Editing a minibinder against an antirestriction protein

The target was an antirestriction protein from Alphaproteobacteria. Its binding site combined an exposed strand with neighbouring helices and loops. Every structure, contact and binding outcome here was predicted by computer, and none was measured.

Target sequence: MEFLPKLFGTSLTIIGENSVYTFMEQLCSDYNGGFWQFFETDDGALYMAPDGPARMKLAWDGNGFEGEMSNDAAGIIATLFALSHMSMAFRGADQLAEHYHRLLDFAAEHEDSRMIFAAID

Starting binder, 94 residues: SAELYHPPDSELSPEEREIRRAQRRFFRFLGAHAASDDPEVWREIFEGLQELLDLLQRKAARGNPMAAEIAARVRELAPTLRAFMERRAEERAQ

Co-folded model of the target and the binder:
Amino acid sequence: MEFLPKLFGTSLTIIGENSVYTFMEQLCSDYNGGFWQFFETDDGALYMAPDGPARMKLAWDGNGFEGEMSNDAAGIIATLFALSHMSMAFRGADQLAEHYHRLLDFAAEHEDSRMIFAAID
Amino acid sequence: SAELYHPPDSELSPEEREIRRAQRRFFRFLGAHAASDDPEVWREIFEGLQELLDLLQRKAARGNPMAAEIAARVRELAPTLRAFMERRAEERAQ
């Protein structure tokens, strides 16, 4: 199965892709498109992340978060925002909440865990 | 691992930037409001989807291949959104 259908479900792939871009645009004022890589962890967490720059500044007006982190952590944050928002909107798509929680478990072990959890608080 | 490219606005033609603005507007509105139970909000979502499709169809008719490709993907959204709207209405009735 292709990555985006695996992450968001076949019927929600275009919504998911655009949600990730939209949240990254809102989170990162310096974001101006670019390449994104797909990741599947050993425990089956799924996320996508921008290929650079290696350090990114994110801010979220909703909770007052501001921080600097790796591009990998920024990608995890954008993916968590998309999954969380979509799981609330598309309640019958139970895989979204499952993927959200699996990615949270991975994020808890991440080098930038403190930044990730501060961003999504 | 596979990769995906999200072109910067500066790399887009004027027509492609118009498409990008319309996509951005629709998906931001959808993302901000898709959790709503308000029928008026969902009417606005479907109207926004139709406006996006109309723009893409006009651009595709003028020979824009990007518009034609995006139109095909977006056309499939309406049944999906309607199904989720109906599920939310059923949940409210229960």
């Amino acid at each position: 199965m292709e990555f985006l259908p695996k992450l968001f479900g076949t019927s929600l792939t275009i919504i998911g892709e655009n949600s990730v871009y939209t949240f990254m645009e809102q989170l990162c004022s310096d974001y101006n498109g670019g390449f994104w890589q797909f990741f599947e962890t050993d425990d089956g967490a799924l996320y996508m992340a921008p290929d650079g720059p290696a350090r990114m500044k994110l801010a979220w007006d909703g909770n007052g978060f501001e921080g600097e982190m790796s591009n990998d952590a920024a990608g995890i944050i954008a993916t968590l925002f998309a999954l969380s928002h979509m799981s609330m909107a598309f309640r019958g798509a139970d895989q979204l909440a499952e993927h959200y929680h699996r990615l949270l478990d991975f994020a808890a072990e991440h080098e930038d865990s403190r930044m990730i959890f501060a961003a999504i608080d | 691992s596979a990769e995906l490219y999200h072109p910067p606005d500066s790399e887009l033609s004027p027509e492609e930037r118009e498409i990008r603005r319309a996509q951005r507007r629709f998906f931001r509105f959808l993302g901000a409001h898709a959790a709503s139970d308000d029928p008026e909000v969902w009417r606005e979502i479907f109207e926004g989807l139709q406006e996006l499709l109309d723009l893409l169809q006009r651009k595709a008719a003028r020979g824009n291949p990007m518009a034609a490709e995006i139109a095909a993907r977006v056309r499939e959204l309406a049944p999906t959104l309607r199904a989720f709207m109906e599920r939310r209405a059923e949940e409210r009735a229960q």

The binder's first strand paired with the target's strand around Gly34 and Trp36. Its first and third helices lay against target Ile14 and Ile15, with the third extending towards Phe90 and Arg91. Each mutant was built on the incumbent, the best design so far, and compared with it.

The first mutant combined Glu3Gly and Leu77Phe, and the pair was predicted to be helpful. On the binder's strand, glycine gave up glutamate's packing on target Phe35 and hydrogen bond to Gln37. On the third helix, phenylalanine kept leucine's contacts with target Ile14 and Ile15 and also reached Leu12 and Phe90. Neither edit could be credited alone, and both entered the incumbent.

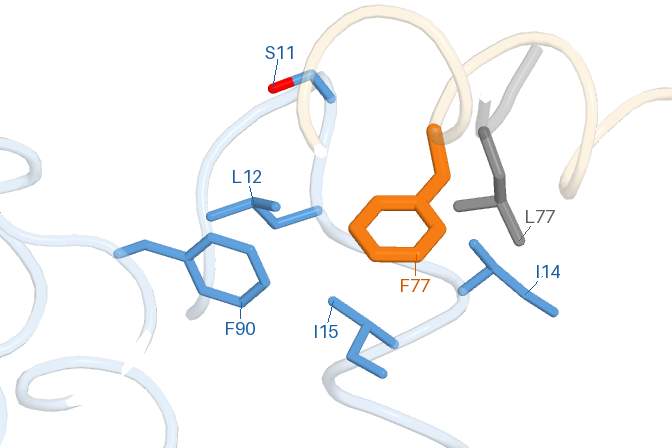
Leu77Phe, old side chain gray and new orange, with target Leu12, Ile14, Ile15 and Phe90 in blue. These views use one predicted model apiece and draw its polar contacts as dashes; the text follows the consensus of the predictions, so the two can differ.

Ala2Met with Leu4Gly was predicted to be harmful. Both positions kept their backbone hydrogen bonds, to target Phe38 and Trp36 respectively. But the binder's Leu4 had rested against the target's Leu4, Glu17 and Phe38, and glycine had no side chain to fill that space, a plausible cause of the setback.

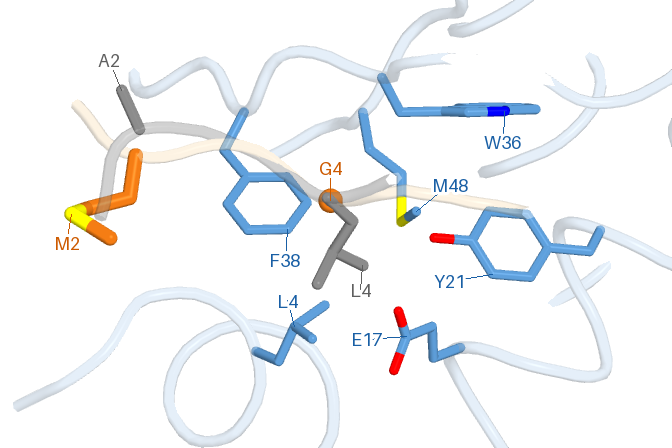
Leu4Gly and Ala2Met with target Leu4, Glu17, Trp36 and Phe38.

Next came Tyr5Ser and Ala35Asp, together predicted to be helpful. Tyrosine on the strand had covered target Gly34 and Phe35, which serine only grazed, and aspartate in a loop lost alanine's contact with target Met88. Those losses did not explain the gain, though elsewhere binder Phe27 met target Ile14 and binder Thr80 formed a hydrogen bond to Ser11. This mutant became the incumbent.

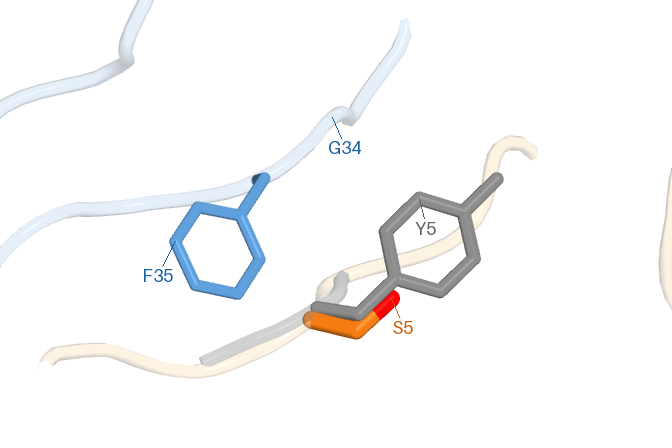
Tyr5Ser beside target Gly34 and Phe35.

The prediction for Arg88Ser, on the third helix, was a harmful one. Arginine had sat near the like charge of target Arg91, so removing it might have seemed a relief. Yet serine hardly reached the target, and the first helix lost contacts with target Ile14, Ile15 and His85, suggesting a shift in how the binder sat.

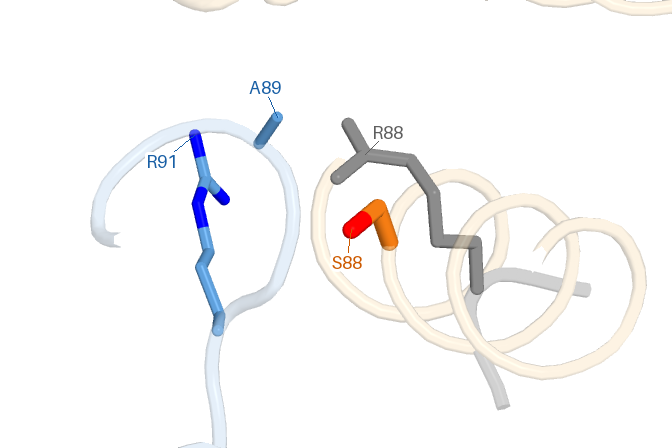
Arg88Ser near target Ala89 and Arg91.

Glu91Met, further along that helix, was predicted to be harmless. The salt bridge to target Arg91 vanished, and methionine found no stable partner. That charge pair apparently contributed little, as is common where water competes. With nothing gained, the incumbent stayed.

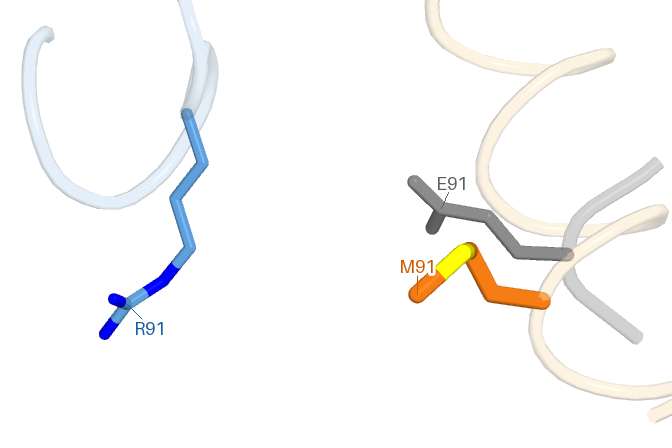
Glu91Met near target Arg91.

For Phe84Met, also on the third helix, the predicted effect was neutral. Methionine kept phenylalanine's contact with target Phe90 and added Ala89. A flexible nonpolar chain seemed to serve as well as the ring, but it was not adopted.

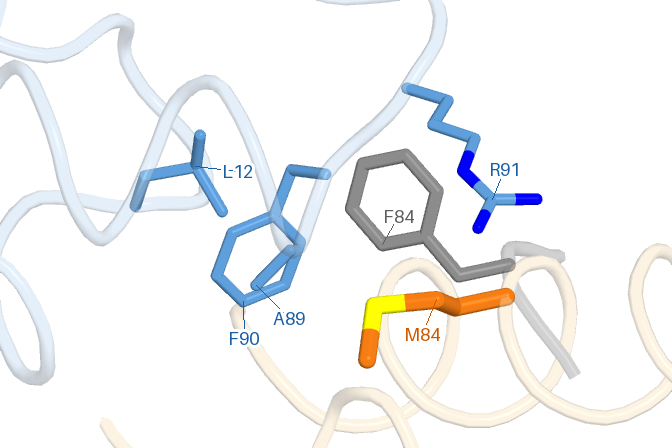
Phe84Met with target Ala89 and Phe90.

Gly3Arg and Arg87Lys came out as harmful in the prediction. Unlike glycine, arginine packed against target Phe35 and made a salt bridge to Asp51, while lysine stayed as marginal as the arginine it replaced. However, binder Ala2 lost its backbone hydrogen bond to target Phe38, so the new contacts may have come at the expense of strand pairing.

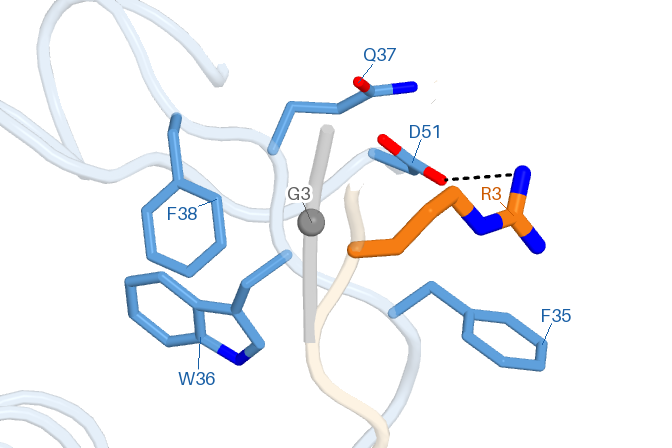
Gly3Arg with target Phe35, Phe38 and Asp51.

On its own, Leu81Ile in the third helix was predicted to be harmful. Leucine had only brushed target Phe90, whereas isoleucine pressed on Ile15. Meanwhile binder Phe27 lost target Ile14, Leu30 lost Ile15, and Arg73 lost its hydrogen bond to the Thr13 backbone. Branching close to the backbone may have unsettled the surrounding packing.

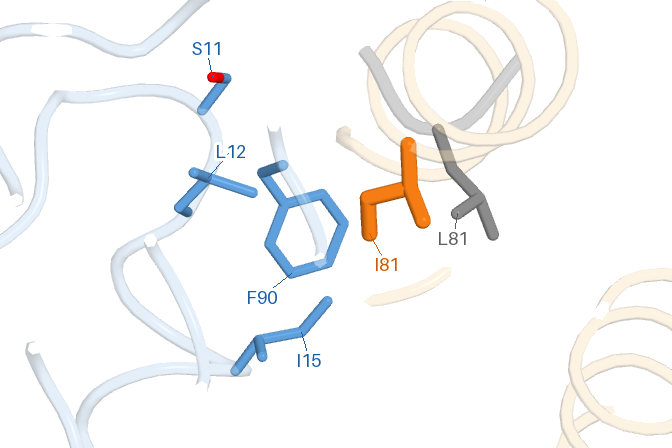
Leu81Ile with target Ile15 and Phe90.

Phe77Thr made essentially no predicted difference. Threonine gave up target Leu12 but still touched Ile14 and Ile15, and it added a hydrogen bond to the Ser11 backbone. The position evidently did not require a large ring, although the incumbent kept phenylalanine.

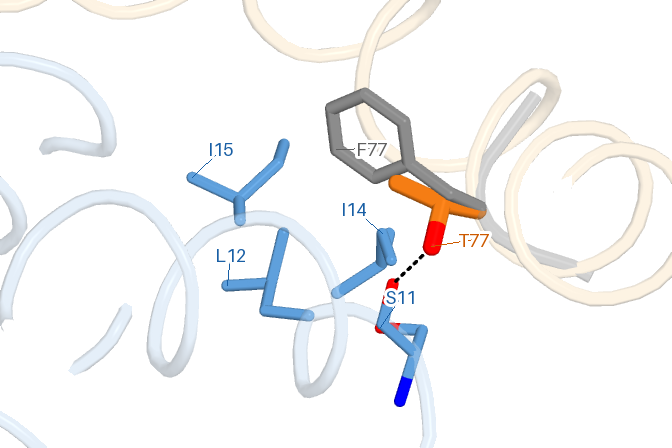
Phe77Thr with target Ser11, Leu12, Ile14 and Ile15.

Back on the strand, Gly3Gln was predicted to be harmful. Glutamine restored the packing on target Phe35 and hydrogen bond to Gln37 that the original glutamate had made, so the contacts did not explain the result. Glycine had now come out ahead in comparisons with three long side chains, though only this one was isolated. Perhaps its small size or flexibility suited the strand.

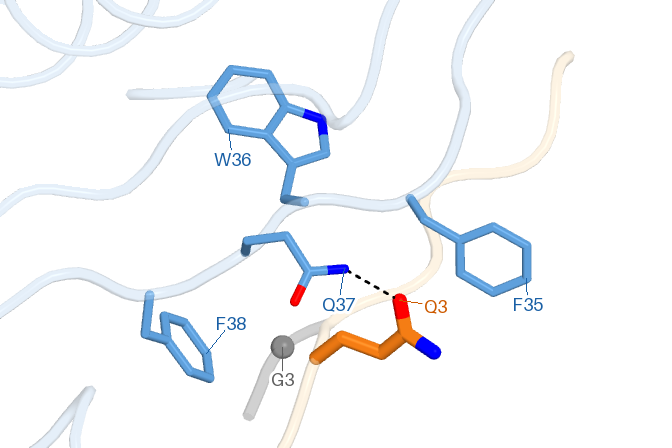
Gly3Gln with target Phe35 and Gln37.

Together, Arg87Ala and Glu91Lys were predicted to be harmless. Arginine had only skimmed target Arg91 and Gly92, and alanine made no lasting contact. Lysine reversed the charge at binder position 91 and broke the salt bridge to target Arg91, again suggesting that this pair was dispensable. The incumbent stood.

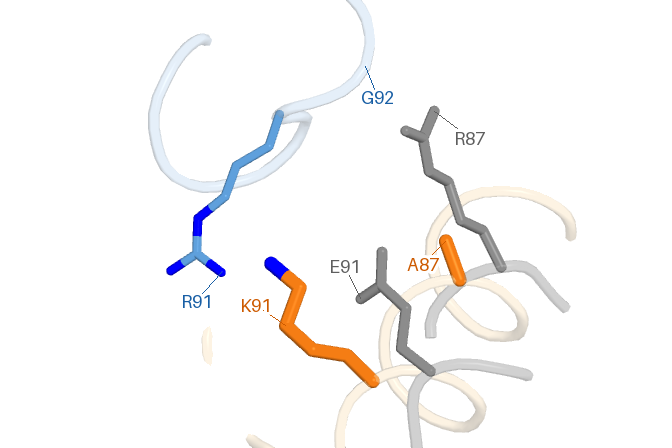
Glu91Lys and Arg87Ala near target Arg91 and Gly92.

A harmful effect was predicted for Leu4Ile with Glu76Gly. Isoleucine kept the backbone bond to target Trp36 and the contact with Phe38, but no longer reached the target's Leu4 or Glu17. Glycine lost glutamate's faint contact with target Thr10 and Ser11 and may have weakened the third helix. Either edit could have been responsible.

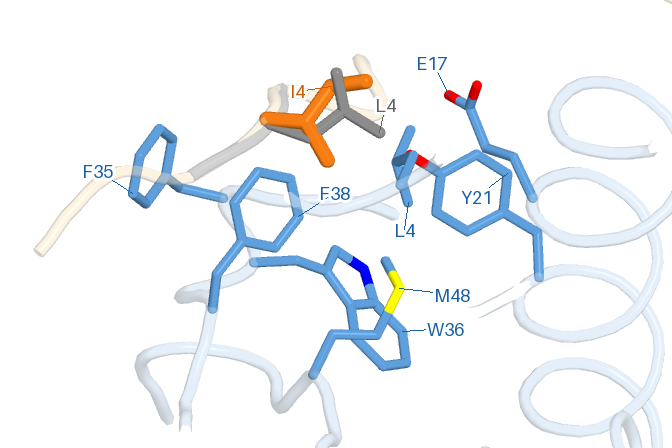
Leu4Ile with target Leu4, Glu17, Trp36 and Phe38.

Paired instead with Arg73Tyr, Leu4Ile was again predicted to be harmful. Isoleucine shed the same contacts as before. On the third helix, tyrosine still lay against target Ile14, but lacked arginine's salt bridge to Glu17 and hydrogen bond to the Thr13 backbone. The repeated result hinted that leucine's shape mattered, although position 4 was never changed alone.

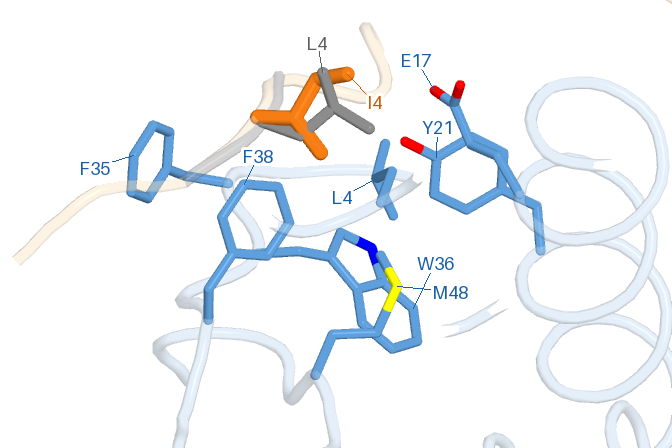
Leu4Ile among target Leu4, Glu17, Tyr21 and Phe38.

His6Arg with Phe84Glu was predicted to be harmless overall. On the strand, arginine retained the backbone bond to target Gly34 and the packing on Tyr21, trading histidine's contacts with Tyr31 for a salt bridge to Glu25. Glutamate still touched target Phe90 and added hydrogen bonds to the backbone of Arg91 and Gly92. Gains and losses may have cancelled, and neither edit was kept.

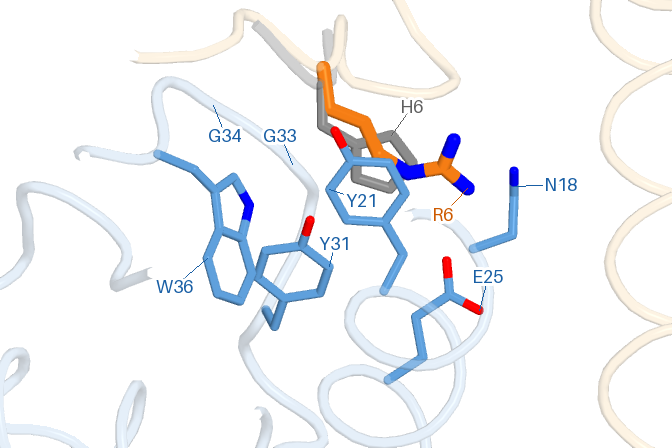
His6Arg with target Tyr21, Glu25, Tyr31 and Gly34.

Gly31Met, in the first helix, was predicted to be helpful. Glycine had offered only a backbone hydrogen bond to target His85. Methionine kept it and settled against Ser19, Thr22, Phe23 and His85. Its flexible nonpolar chain probably filled space that glycine had left empty, and methionine also favors helices more than glycine does. The edit joined the incumbent.

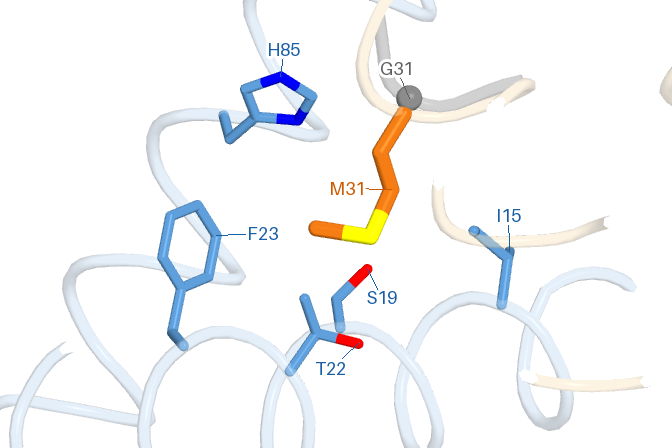
Gly31Met with target Ser19, Thr22, Phe23 and His85.

Combining Ala2Phe with Leu81Ile was predicted to be harmful. In the opening loop, phenylalanine kept the backbone bond to target Phe38 and added packing there, while isoleucine, like leucine, made only glancing contact. Binder Phe27 again lost target Ile14, and Met31 lost Thr22 and its hydrogen bond to His85. Having already done harm alone, Leu81Ile was the likelier cause.

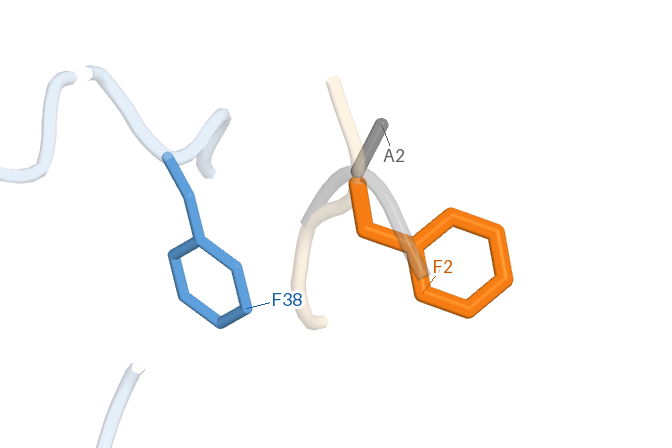
Ala2Phe beside target Phe38.

The best design was therefore the Gly31Met mutant, which also carried Glu3Gly, Tyr5Ser, Ala35Asp and Leu77Phe. It was predicted to be far better than the start, with a confidently modelled interface.

Final binder: SAGLSHPPDSELSPEEREIRRAQRRFFRFLMAHADSDDPEVWREIFEGLQELLDLLQRKAARGNPMAAEIAARVREFAPTLRAFMERRAEERAQ

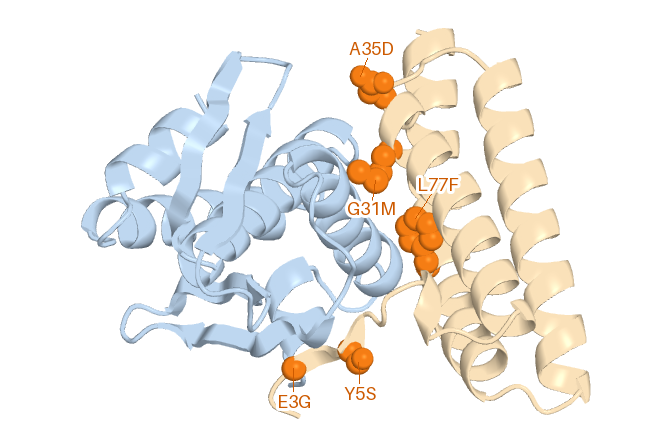
The final complex, target pale blue and binder pale orange, with side chains that differ from the start as orange spheres.

For this target, the predictions favored a binder whose positions 2, 4 and 6 paired by backbone hydrogen bonds with target Phe38, Trp36 and Gly34, with glycine at 3 and leucine at 4. On the first helix, they favored methionine at 31, against target Thr22, Phe23 and His85. Binder Phe27 on the Ile14 and Ile15 patch, and Arg24 and Arg28 beside target Glu25, were also part of that interface but were never varied. On the third helix, the favored design kept Arg73 opposite target Glu17 and a side chain at 77 that reached both isoleucines, where phenylalanine and threonine served alike. Positions 84, 87 and 91 appeared tolerant. The predictions argued against long side chains at 3, isoleucine at 81 and serine at 88 and, less directly, against replacing the binder's Leu4 or Arg73.